# Side-chain replacements in a minibinder against EIIA 2

The target is phosphoenolpyruvate-dependent sugar phosphotransferase system EIIA 2, from Bacillota.

Target sequence: MFNEDLVFLDLKVSSQDELFDVMNQHLLDLGYVNEAYLDALKEREATYPTGLAAPVCSVAIPHVDSSYIHKPGIAFVRVSQPISYKEMVTDNDLEVKLFFFLLVKNKEEQVQILSKLMGTFSDDDFLNQLLQGKTNTEILDILTKGVA

Starting binder: NKEEKLEIITDLKQYYEQVKQYLKKNGSLKGMKITPKAKRLFRKLQNDPELQKLMEKYSPDFDSILILMLKQ

All structures and binding changes here are a model's predictions, not measurements.

## Trial 1

Q: What do the binder replacements D63N and L70T do?

A: The modelled interaction gets weaker than at the start. D63 forms a salt bridge with target R44 and hydrogen bonds with target H63 and Q110, while L70 rests against target S115. Losing charge or bulk could matter, but the variant cannot be placed reliably.

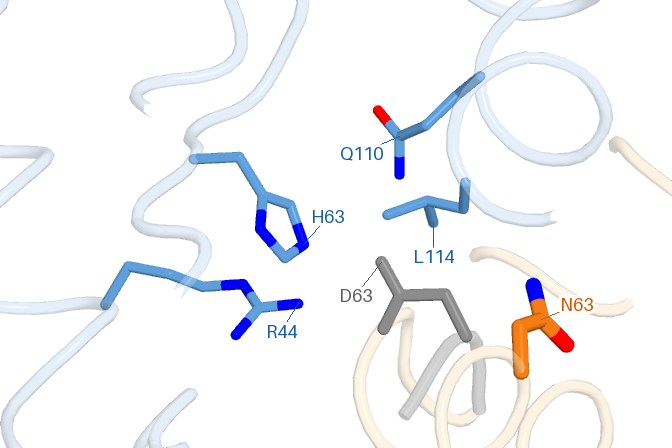
D63N overlaid on the earlier pose, with the old side chain gray, the new orange, and target R44, H63, Q110 and L114 blue. Here and below, any dashes link polar atoms that lie close in one sampled model; a bond that most other predictions lack is treated as absent in the text.

## Trial 2

Q: How do L66T and I67V fare?

A: By the model, binding is less likely. L66 contacts target V111, and I67 contacts target M88, L114 and M118. Smaller side chains may cover this hydrophobic patch less well, though their positions are uncertain.

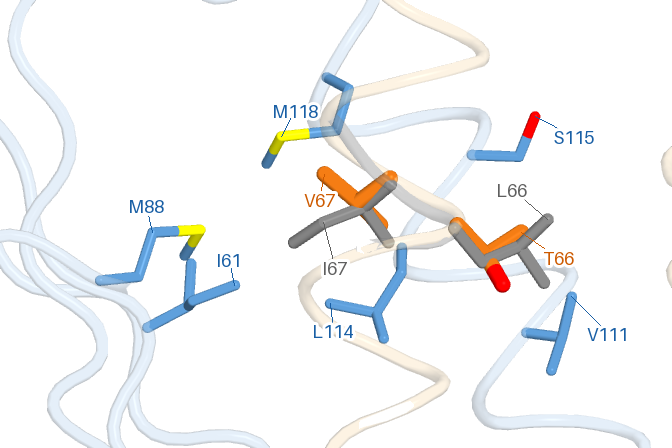
I67V and L66T with target M88, V111, L114 and M118.

## Trial 3

Q: What follows from Q46L, E56D and S64E?

A: They are predicted to stabilize the complex greatly, and all enter the running best. L46 gives up hydrogen bonds to target Q112 and S115. D56 keeps the salt bridge to target K107 and adds packing against it, while E64 reaches target Y48 as well as M88. Binder F62 and D63 also engage K107. A closer fit around that lysine may help, but no replacement is tested alone.

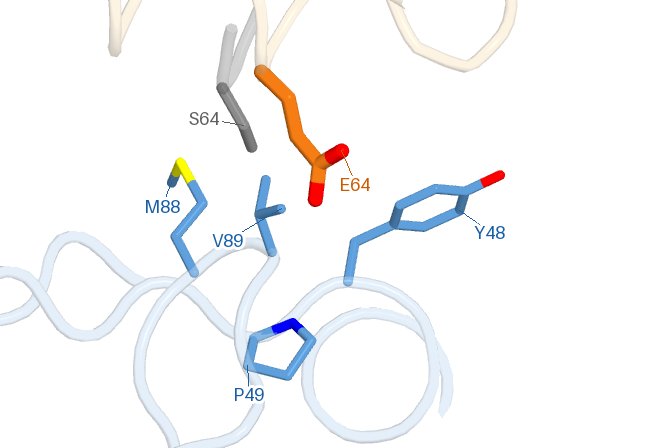
S64E with target Y48, P49, M88 and V89.

## Trial 4

Q: What happens with D63L, E64F and L68Y?

A: The modelled interaction weakens. The binder shifts, F64 spreads over target I61, M88, L114 and M118, and Y68 hydrogen-bonds to the backbone of target A53. However, L63 loses the salt bridges to target R44 and K107, which the extra packing may not repay.

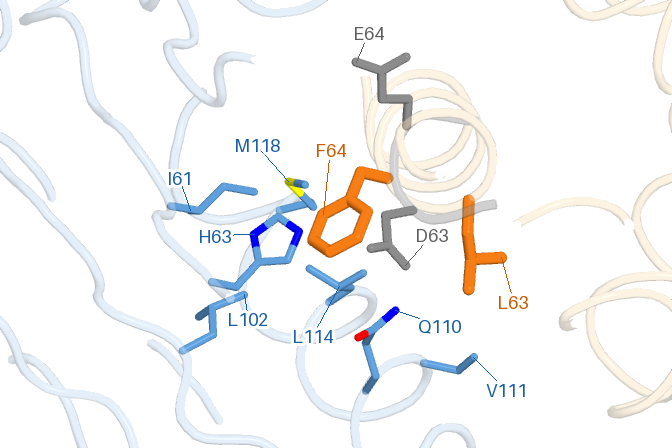
E64F and D63L with target I61, H63, Q110 and L114.

## Trial 5

Q: What is the effect of D56K and K71L?

A: They are predicted to destabilize the complex severely, leaving no dependable pose. D56K puts a positive charge where an acid pairs with target K107. K71L removes the amine that can hydrogen-bond to the backbone of target A53. Either could be costly.

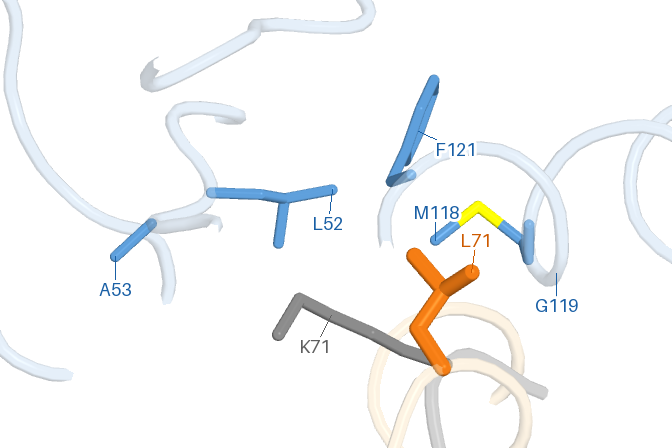
K71L overlaid on the earlier pose, with target L52, A53 and M118.

## Trial 6

Q: How does the binder respond to F62P, E64D and L66I?

A: It is far less likely to bind, by the model, and its placement is unclear. In the running best, F62 touches target K107 and V111, E64 target Y48 and M88, and L66 target V111 and L114. Proline may distort the binder's fourth helix, which carries all three.

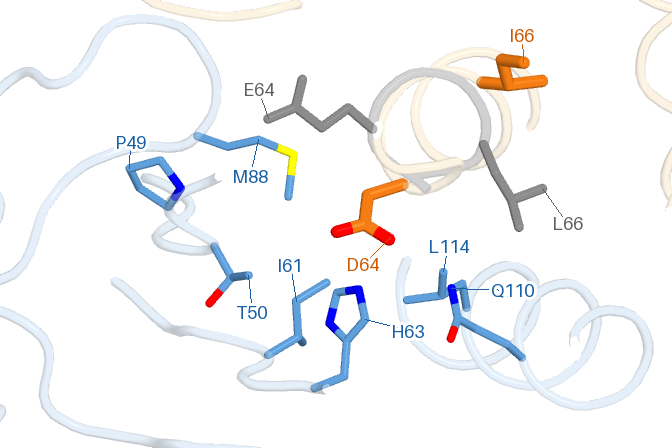
E64D and L66I with target H63, M88, Q110 and L114.

## Trial 7

Q: What about K20W with D63T?

A: The modelled interaction gets much weaker, with no trustworthy geometry. Threonine cannot reproduce D63's salt bridges to target R44 and K107, and tryptophan might crowd target V89, where K20 rests.

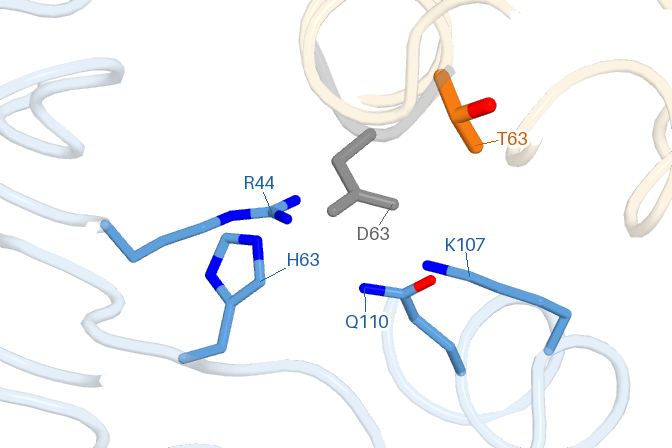
D63T overlaid on the earlier pose, with target R44, H63, K107 and Q110.

## Trial 8

Q: Where do P60W, E64D and I67Y lead?

A: A large destabilization is predicted. I67 nestles among target L52, I61, M88, L114 and M118, where tyrosine may not fit. The other replacements enlarge a loop residue near target Y48 and shorten the acid against target M88. The new contacts are too uncertain to separate these effects.

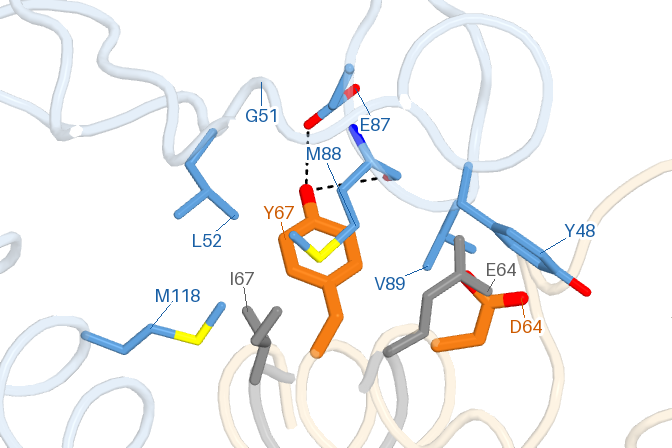
I67Y and E64D with target Y48, L52, M88 and M118.

## Trial 9

Q: What do L46Q, D56Q and E64S change?

A: Binding becomes far less likely, by the model. Positions 46 and 64 revert to their starting residues, and S64 no longer reaches target Y48. Neutral Q56 hydrogen-bonds to the backbone of target K107, which loses its salt bridges to binder positions 56 and 63. This suggests that charge pairing there matters.

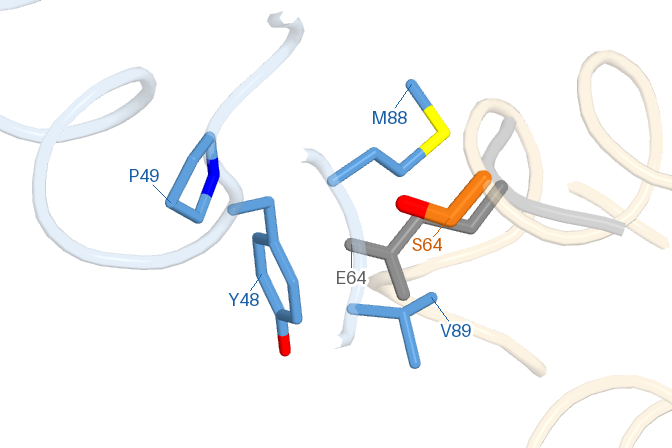
E64S with target Y48, P49, M88 and V89.

## Trial 10

Q: How do L46K, D63N and E64D perform together?

A: They are predicted to destabilize the complex strongly. In a shifted pose, K46 hydrogen-bonds to target S115, and D64 takes over target R44 and H63. N63 merely leans on target V111, so the lost polar contacts with target K107 and Q110 may outweigh those gains.

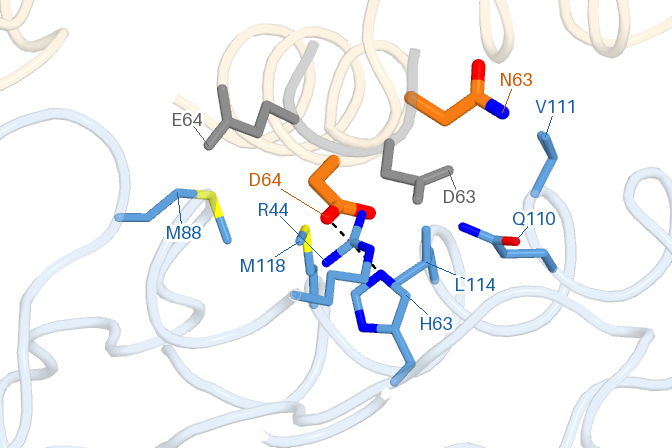
E64D and D63N with target R44, H63, M88 and V111.

## Trial 11

Q: What comes of L41D and L45F?

A: The modelled interaction gets stronger, and both join the running best. Neither second-helix position touches the target consistently, before or after, so direct contacts do not explain the gain. The binder does resettle: P60 engages target R44 and Y48, D63 lies against target K107, and E64 replaces D63 as the partner of target R44 and H63.

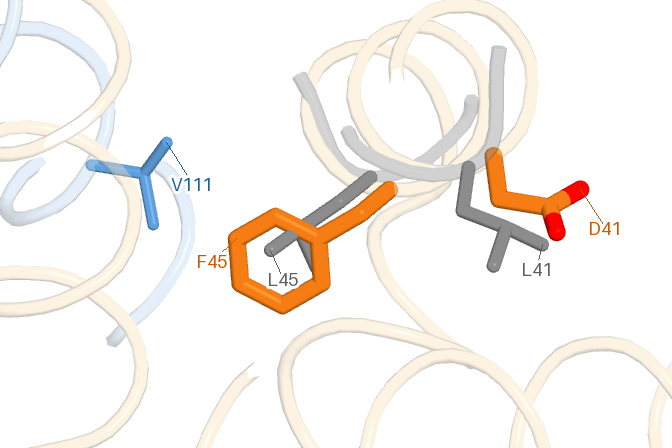
L45F and L41D with target V111.

## Trial 12

Q: How do K20W and E64Q affect the complex?

A: By the model, it is much less likely to form, and no clear arrangement emerges. Glutamine keeps E64's length but lacks the charge that pairs with target R44. K20W, beside target V89, also appears in trial 7 and could contribute both times.

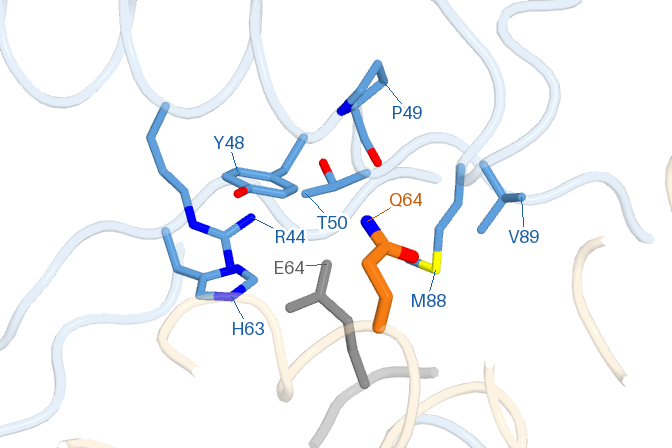
E64Q overlaid on the earlier pose, with target R44, H63 and M88.

## Trial 13

Q: What happens with P60V and E64W?

A: The modelled interaction weakens sharply. Valine may alter the loop whose backbone hydrogen-bonds to target R44, while tryptophan removes the salt bridge to that same arginine. Without a reliable pose, both explanations are tentative.

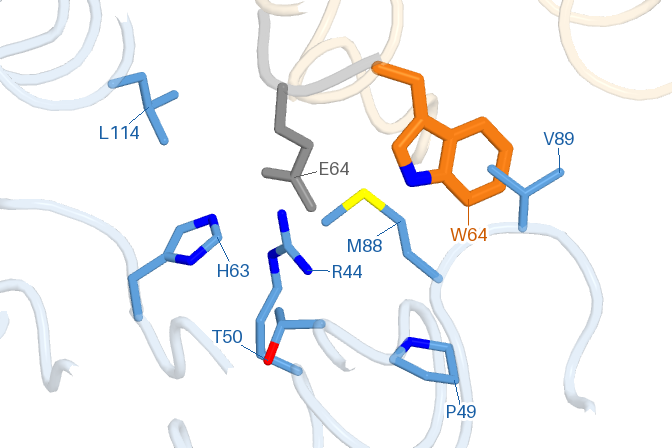
E64W with target R44, H63, M88 and L114.

## Trial 14

Q: What do Q52I and D61E bring?

A: They make binding far less likely, by the model. I52 extends its position's contacts from target V111 to K107 and E108. But the binder moves, E61 and P60 both leave target Y48, and P60 loses its hydrogen bond to target R44. The loop's fit may matter more than the added packing.

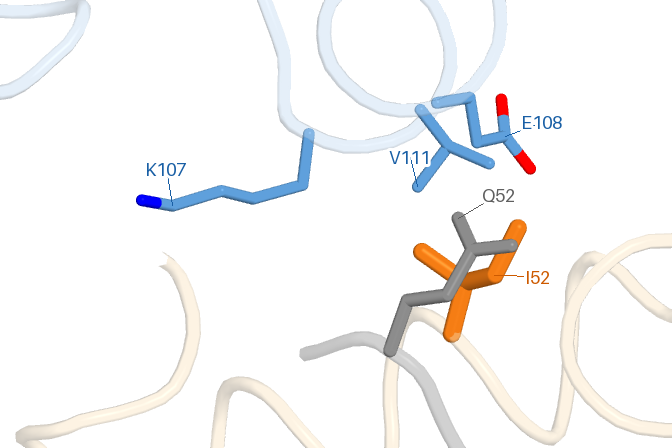
Q52I with target K107, E108 and V111.

## Trial 15

Q: What if D61E comes with L23M instead?

A: This pair is also predicted to destabilize the complex greatly. M23 touches target T90 as well as V89, but E61 only grazes target Y48, and P60 again loses target R44 as the pose changes. D61E is the shared suspect, although it is never isolated.

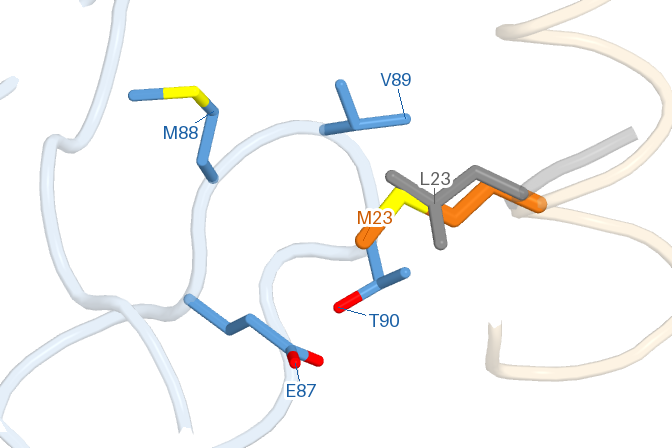
L23M with target E87, M88, V89 and T90.

## Trial 16

Q: How do L23M, Q52I and K71M fare?

A: The modelled interaction gets weaker. M23 and I52 make their extra contacts again, while M71 trades a hydrogen bond to the backbone of target S115 for contact with target M118. The predicted loss is smaller than in the D61E trials, consistent with a preference for D61.

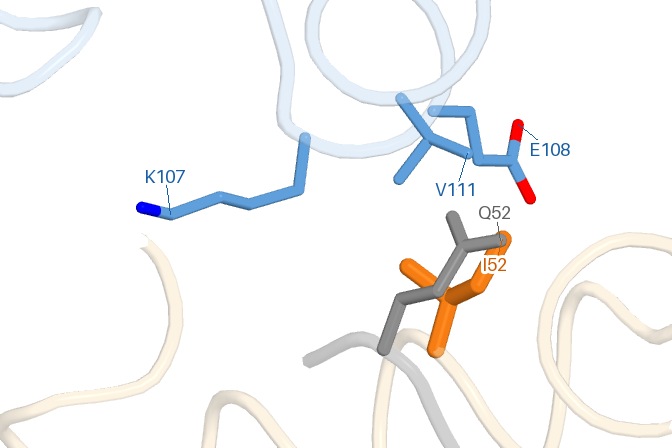
Q52I with target K107, E108 and V111.

## Trial 17

Q: What results from E64L, I67Q and L68M?

A: The model makes binding much less likely. L64 abandons target R44 and H63, Q67 loses target V111 and L114, and M68 retains target L52 and M118. Binder D61 picks up R44 and H63 in the altered pose, apparently without making up the difference.

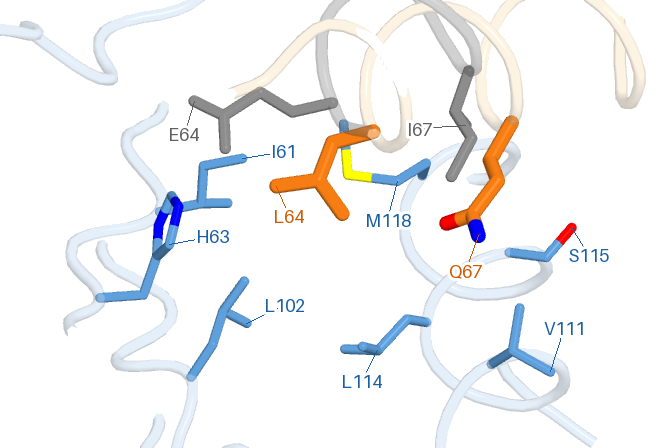
E64L and I67Q with target H63, V111, L114 and M118.

## Trial 18

Q: What is the effect of K20L, F45G and D56E?

A: Severe destabilization is predicted, with the new contacts unresolved. In the running best, K20 touches target V89 and D56 pairs with target K107. E56 keeps the charge but changes the reach, and glycine may loosen the binder's second helix.

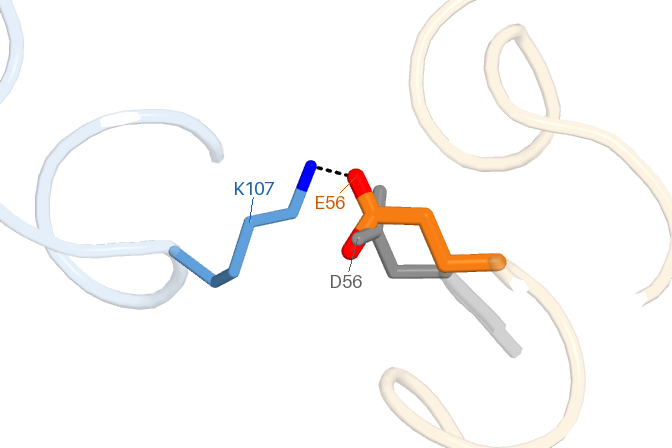
D56E with target K107.

## Trial 19

Q: What do L46W, D61W and E64L do?

A: The modelled interaction becomes far weaker, and the binder finds no convincing position. Leucine cannot supply E64's polar bonds to target R44 and H63. The tryptophans may also be too bulky beside target V111 and Y48.

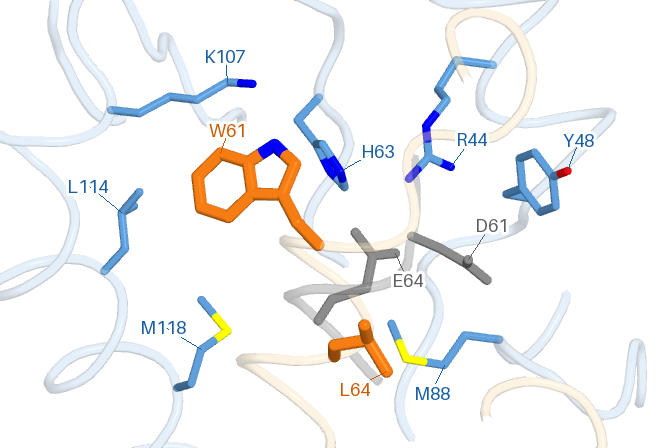
E64L and D61W with target R44, Y48, H63 and M88.

## The overall best design

The trial 11 design carries L41D, L45F, Q46L, E56D and S64E. By the model, it is far more likely to bind than the start, and its interface is predicted with confidence.

Final binder: NKEEKLEIITDLKQYYEQVKQYLKKNGSLKGMKITPKAKRDFRKFLNDPELQKLMDKYSPDFDEILILMLKQ

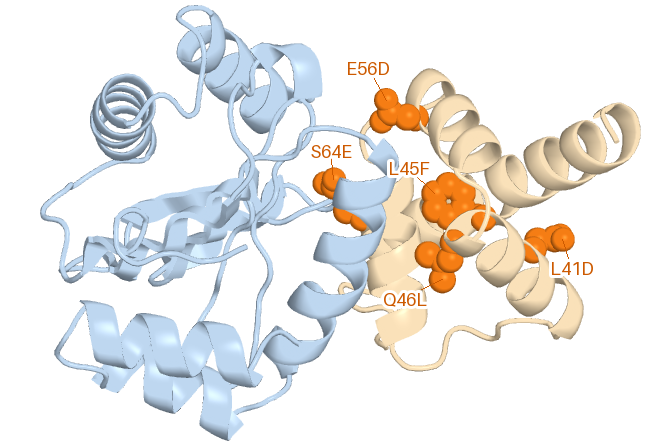
The final complex, with the target pale blue, the binder pale orange, and side chains that differ from the start as orange spheres.

## What this target wants

The predictions favor acids facing the target's basic residues: binder D56 and D63 at target K107, and binder E64 at target R44, with hydrogen bonds to target Q110 and H63 nearby. They also favor keeping the binder's P60 and D61 loop against target Y48.

Alongside, the favored design lays aliphatic I65, I67 and L68 over the target's hydrophobic surface, including M88, L114 and M118. Binder K71 reaches the backbone of target S115, and binder K20, L23 and K24 cover target V89. The binder's D41 and F45 pair seems to help indirectly.

The predictions argue against neutralizing the interface acids, lengthening D61, or adding bulky aromatics at the interface, even where packing increases. Because every trial combines replacements, these preferences for individual positions remain inferences.